Our target is a DUF1488 family protein from Allopusillimonas soli: MGEFAKKTEAKFEDDCIRFSWDNADGRRDYEISGAALRQVFGARDNTGSELLEAFERGREQITRAVALSLNAPTDGVTELGTGDFGQEENSNGMAPP

Our starting binder is a nanobody of 121 residues: QVQLVESGGGLVQPGGSLRLSCAASGITISDNVMGWYRQAPGKQRELVARSLSGFKPVYADSVKGRFTISRDNDKSTVYLQMNSLKPEDTAVYYCNIIIFSPDGLDYTDSWGQGTQVTVSS

The site centers on a target helix running from Arg59 to Leu70, with Trp21 on a nearby strand and Lys7 on another helix. The binder's CDR3 loop lies along this surface, while CDR2 reaches the target's Leu68 and Gly86. Numbering is sequential along each chain, with no antibody scheme. All the structures and outcomes here are computed predictions, untested by experiment.

We begin with Y107T. Swapped into the starting design, it is predicted to impair binding. The binder's Tyr107, in CDR3, rests against the target's Trp21, Val66 and Ala67 and hydrogen-bonds to Asn23. The mutant has no reliable pose, perhaps because threonine is too short to cover this hydrophobic patch.

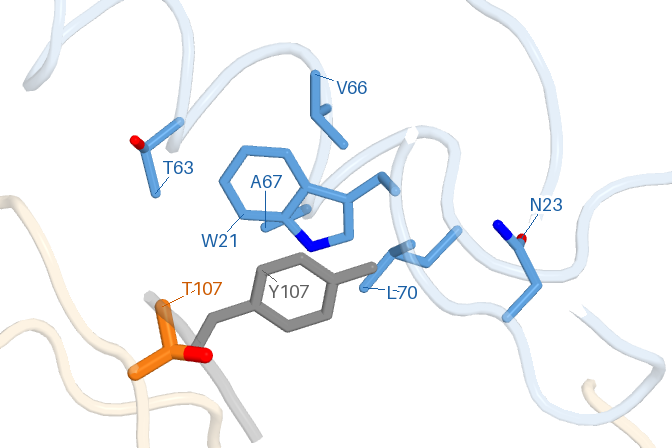
Y107T is shown with the old side chain in gray, the new one in orange, and target residues including Trp21, Asn23 and Val66 in blue. Here and below, any dashes link polar atoms that lie close in one sampled model; the text counts only contacts that most of the models share.

With R50M+I98L+G104K+Y107S in place, the binder is expected to bind worse. It gives up that same ring, along with Arg50, which hydrogen-bonds to the backbone of the target's Leu68. The pose is uncertain, and we cannot divide the blame.

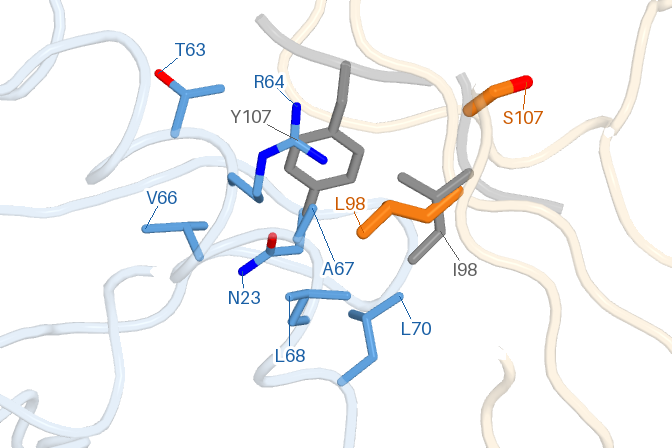
Y107S and I98L are laid onto the earlier pose, near the target's Asn23, Val66 and Ala67.

Y107S alone likely disfavors complex formation, according to the prediction. Again no dependable pose emerges. Serine and threonine both offer a hydroxyl, so the missing ring is the more probable problem.

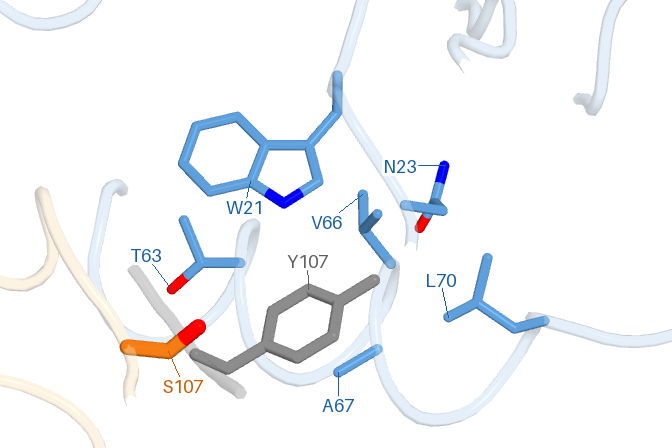
Y107S appears beside the target's Trp21, Asn23 and Val66.

Consider F55W+Y107F, which is predicted to improve binding greatly. The binder's Phe107 loses the hydrogen bond to the target's Asn23, but keeps Trp21, Val66 and Ala67 and adds Thr63 and Leu70. In CDR2, Trp55 lies against the target's Glu88, Glu89 and Asn90, where Phe55 met Gly86. The hydroxyl appears dispensable, though either substitution could supply the gain. This mutant becomes the running best.

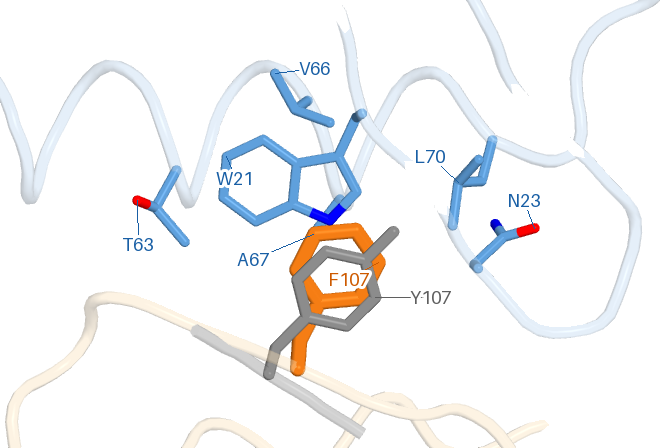
Y107F is shown among the target's Trp21, Thr63, Val66, Ala67 and Leu70.

For N96V+D106W, the computed verdict is destabilizing for binding. The binder's Asp106 forms a salt bridge with the target's Lys7, which tryptophan merely brushes. Binder position 96 trades a faint contact with the target's Asn71 for one with Leu70. Losing the charge pair is a reasonable suspect.

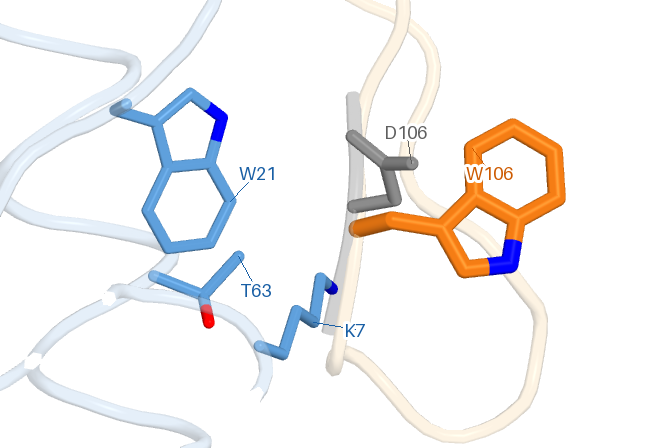
D106W appears with the target's Lys7, Trp21 and Thr63.

Swapped into the running best, S30R+I98L+L105G+D109E boosts predicted binding. The binder's Leu105 rested on the target's Arg59 and Glu60, a region glycine only skims. Leu98 keeps isoleucine's contact with the target's Ala67, and the binder's Arg30 and Glu109 have no steady partners.

The pose also shifts. The binder's Arg50 reaches the target's Leu70, and its Leu52 meets the target's Arg64. Its Trp55 now sits against the target's Gln61, Arg64, Ala65, Leu68, Phe85 and Gly86. Glycine's flexibility may permit this resettling, but nothing isolates it. We carry all four substitutions forward.

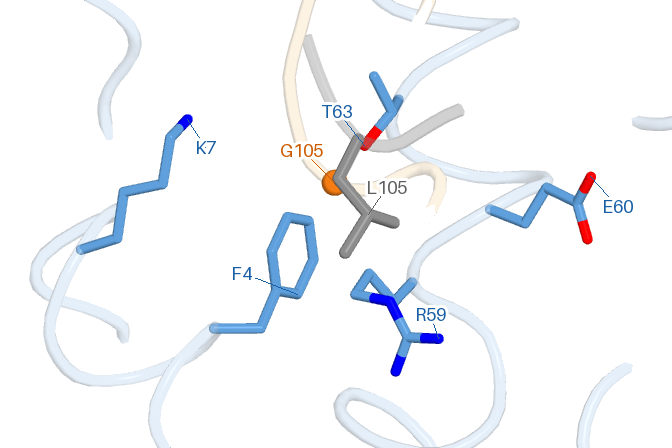
L105G is shown near the target's Phe4, Lys7, Arg59 and Glu60.

With L52V+V58F+D103W+G104L in place, the binder is expected to bind far worse, and it cannot be placed reliably. Valine shortens a side chain that covered the target's Arg64 and Leu68. Bulk at binder positions 103 and 104 may also disturb their backbone hydrogen bonds to the target's Arg59 and Thr63.

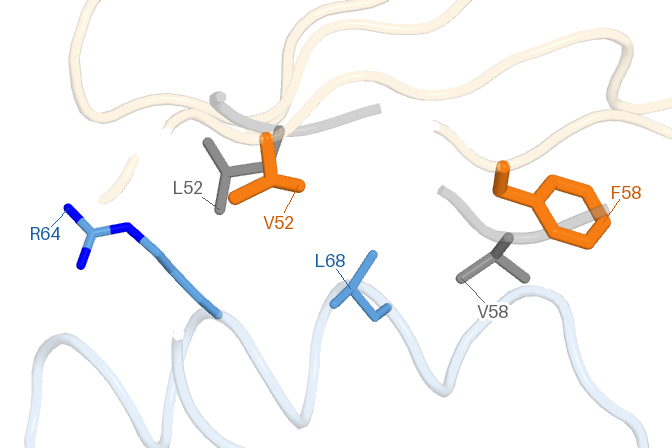
L52V and V58F appear beside the target's Arg64 and Leu68.

D31T+G54N+W55T+G105A is predicted to disfavor complex formation strongly. The binder's Trp55 spanned the target's helix and the loop at Phe85, whereas threonine holds no steady contact. That loss probably outweighs the new packing of the binder's Ala105 against the target's Phe4 and Arg59, although the backbone hydrogen bond from the binder's Asp103 disappears too.

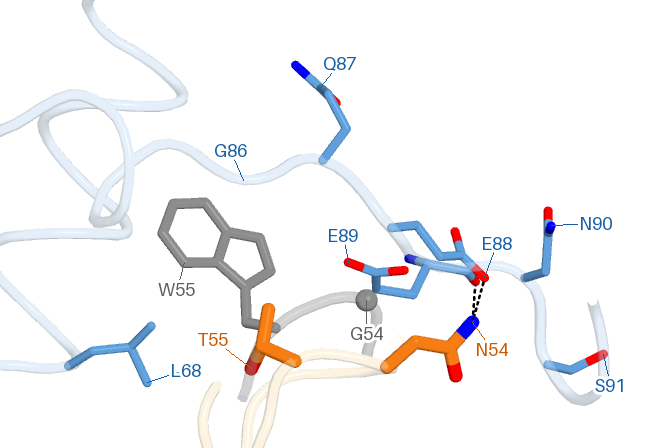
W55T and G54N are shown with the target's Leu68 and Gly86 through Ser91.

Consider F107M, which makes modelled binding much worse. Methionine still reaches the target's Trp21, Val66 and Ala67, but lets go of Thr63 and Leu70. Being hydrophobic seems insufficient here, as a broad, rigid ring covers more of the patch than a flexible chain.

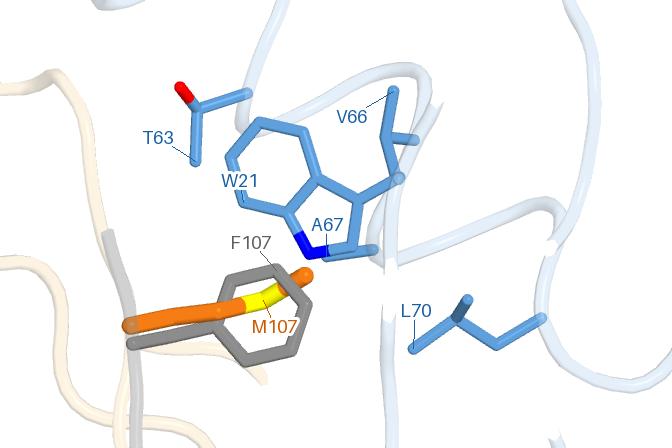
F107M appears among the target's Trp21, Thr63, Val66, Ala67 and Leu70.

For R50I+G54R+G105R+D106K, the prediction is strongly destabilizing for binding. There is no trustworthy pose to inspect. Still, D106K turns the partner of the target's Lys7 into a like charge, and G105R adds another positive charge near the target's Lys7 and Arg59, so repulsion is plausible.

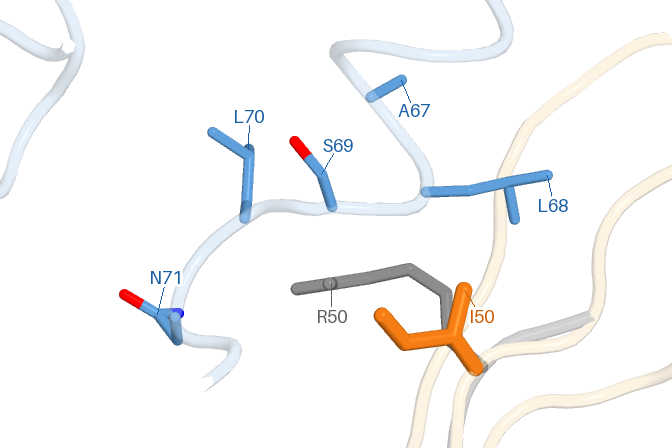
R50I is laid onto the earlier pose, beside the target's Leu68, Leu70 and Asn71.

Swapped into the running best, L98V impairs predicted binding. Leucine presses against the target's Ala67, while the shorter valine only grazes it, and the binder's Trp55 loses the target's Gln61. Opposite a residue as small as alanine, the binder apparently has to supply the reach.

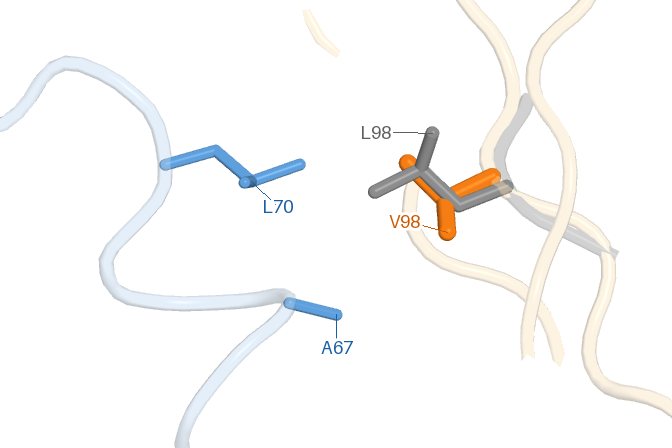
L98V is shown with the target's Ala67 and Leu70.

With D31N+S51K+L52Y+F100M in place, the binder is computed to bind far worse. Its Tyr52 gains a hydrogen bond to the target's Arg64 but leaves Leu68, and its Met100 loses the target's Ala67. The pose shifts, costing the binder's Arg50, Trp55 and Phe107 some packing, which the new hydrogen bond seemingly cannot repay.

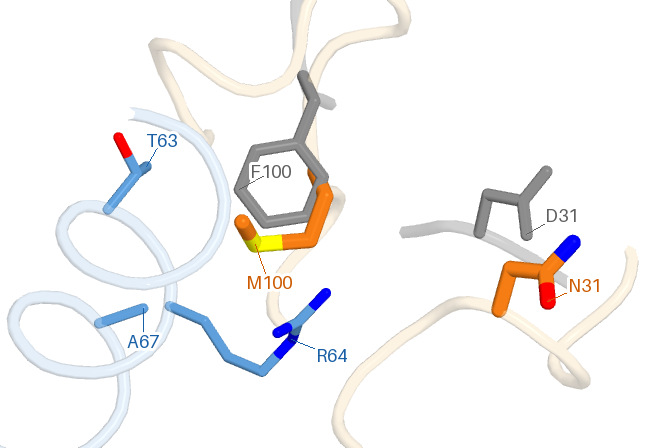
F100M and D31N appear near the target's Thr63, Arg64 and Ala67.

F100T is expected to disfavor complex formation sharply. The binder's Phe100 lies across the target's Thr63, Arg64 and Ala67, and threonine retains only Thr63. Contacts appear elsewhere, including the binder's Val33 against the target's Ala67, but they do not seem to replace a ring covering a turn of helix.

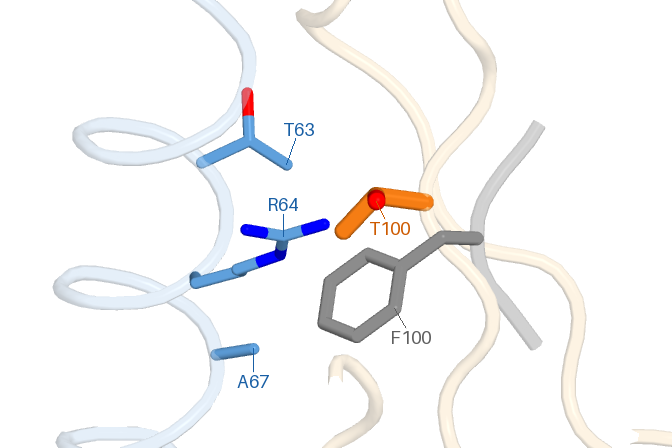
F100T is shown against the target's Thr63, Arg64 and Ala67.

Consider K56Y, which worsens predicted binding. In CDR2, Lys56 hardly meets the target's Gln87, while tyrosine settles against Met94 and Ala95 near the target's C terminus. Meanwhile, the binder's Trp55 loses the target's Gln61. Contact with the tail may be worth less than contact with the helix.

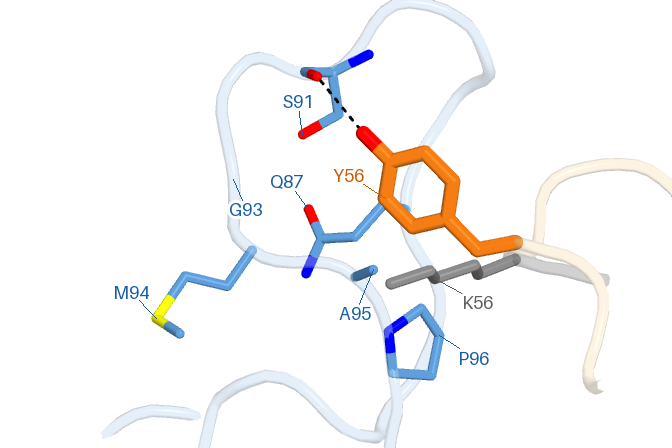
K56Y appears with the target's Gln87, Met94 and Ala95.

For S51Y+W55D+F100Y+F107I, the computed verdict is heavily destabilizing for binding. This mutant alters all three aromatic residues that lie along the target's helix, and no convincing pose remains. Putting a charged aspartate into tryptophan's largely nonpolar seat could be especially costly.

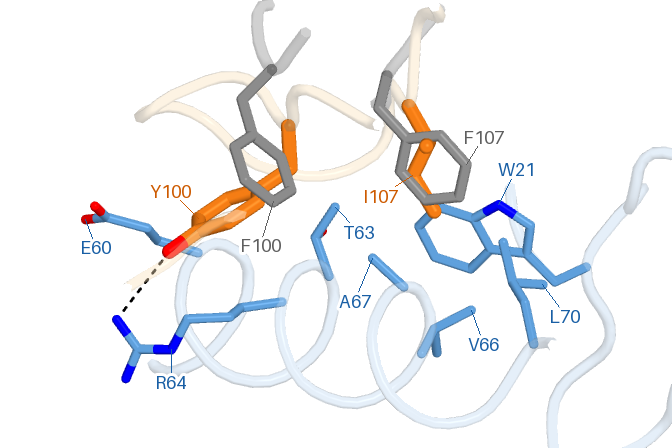
F107I and F100Y are shown near the target's Trp21, Thr63, Arg64 and Ala67.

Swapped into the running best, R50Q boosts predicted binding. The binder's Arg50 touched the target's Leu68 and Leu70 and hydrogen-bonded to the backbone of both. Glutamine keeps only the packing against Leu68, so contacts do not explain the gain. Perhaps a neutral side chain is cheaper to bury. We carry this substitution forward.

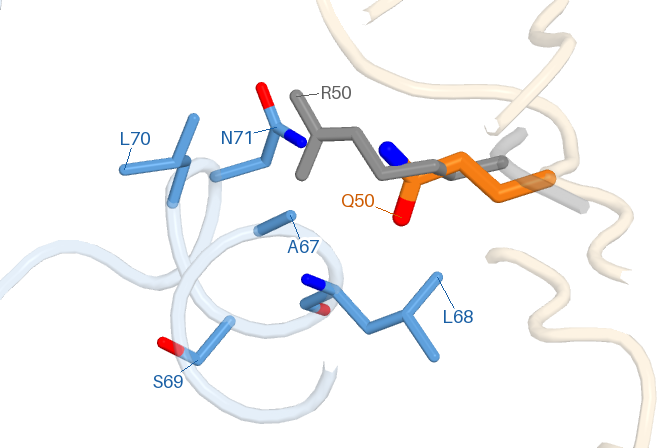
R50Q appears beside the target's Leu68, Leu70 and Asn71.

With D103Q in place, the binder is expected to bind about the same. Either residue makes a backbone hydrogen bond to the target's Arg59, which suggests that the side chain matters little in this exchange. The running best keeps aspartate.

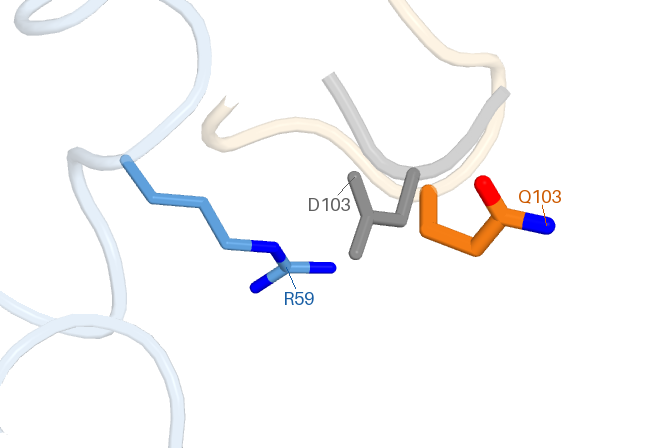
D103Q is shown with the target's Arg59.

S53R+L98Y+F100L+G105R is predicted to disfavor complex formation severely, and its pose is unresolved. Tyrosine may crowd the target's Ala67, and leucine removes the ring at binder position 100. Arginine may also fit poorly in place of the binder's Gly105, whose backbone hydrogen-bonds to the target's positively charged Lys7.

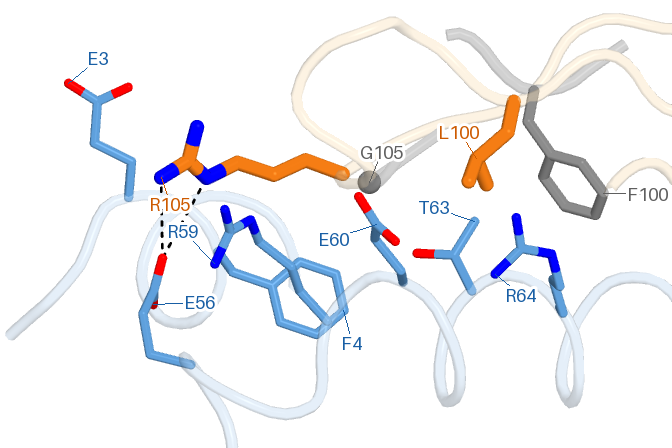
G105R and F100L appear near the target's Phe4, Arg59, Thr63 and Arg64.

The best design overall carries S30R+R50Q+F55W+I98L+L105G+Y107F+D109E. It has a confidently modelled interface and is predicted to bind far better than the starting design.

Here is its sequence: QVQLVESGGGLVQPGGSLRLSCAASGITIRDNVMGWYRQAPGKQRELVAQSLSGWKPVYADSVKGRFTISRDNDKSTVYLQMNSLKPEDTAVYYCNILIFSPDGGDFTESWGQGTQVTVSS

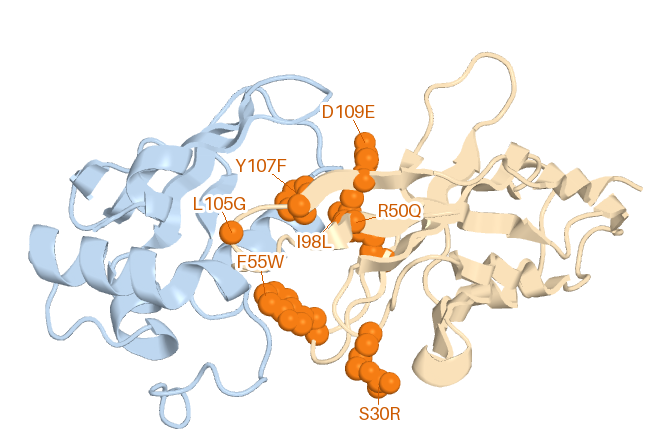
The whole final complex shows the target in pale blue, the binder in pale orange, and side chains that differ from the start as orange spheres.

So what does this target want? The predictions favor three aromatic residues on the binder: Phe107 on the target's Trp21, Val66 and Leu70 patch, Phe100 across its Thr63, Arg64 and Ala67, and Trp55 between its helix and its Phe85 loop. Single substitutions support the two phenylalanines, while the case for tryptophan rests on combined changes.

Around them, the predictions favor leucine over valine at binder position 98 and glutamine over arginine at 50. Less directly, they support keeping the binder's Leu52, its glycines at 104 and 105, and its Asp106 opposite the target's Lys7. They argue against replacing the rings with small or flexible side chains, adding positive charge near that lysine, and reaching for the target's tail at the expense of its helix.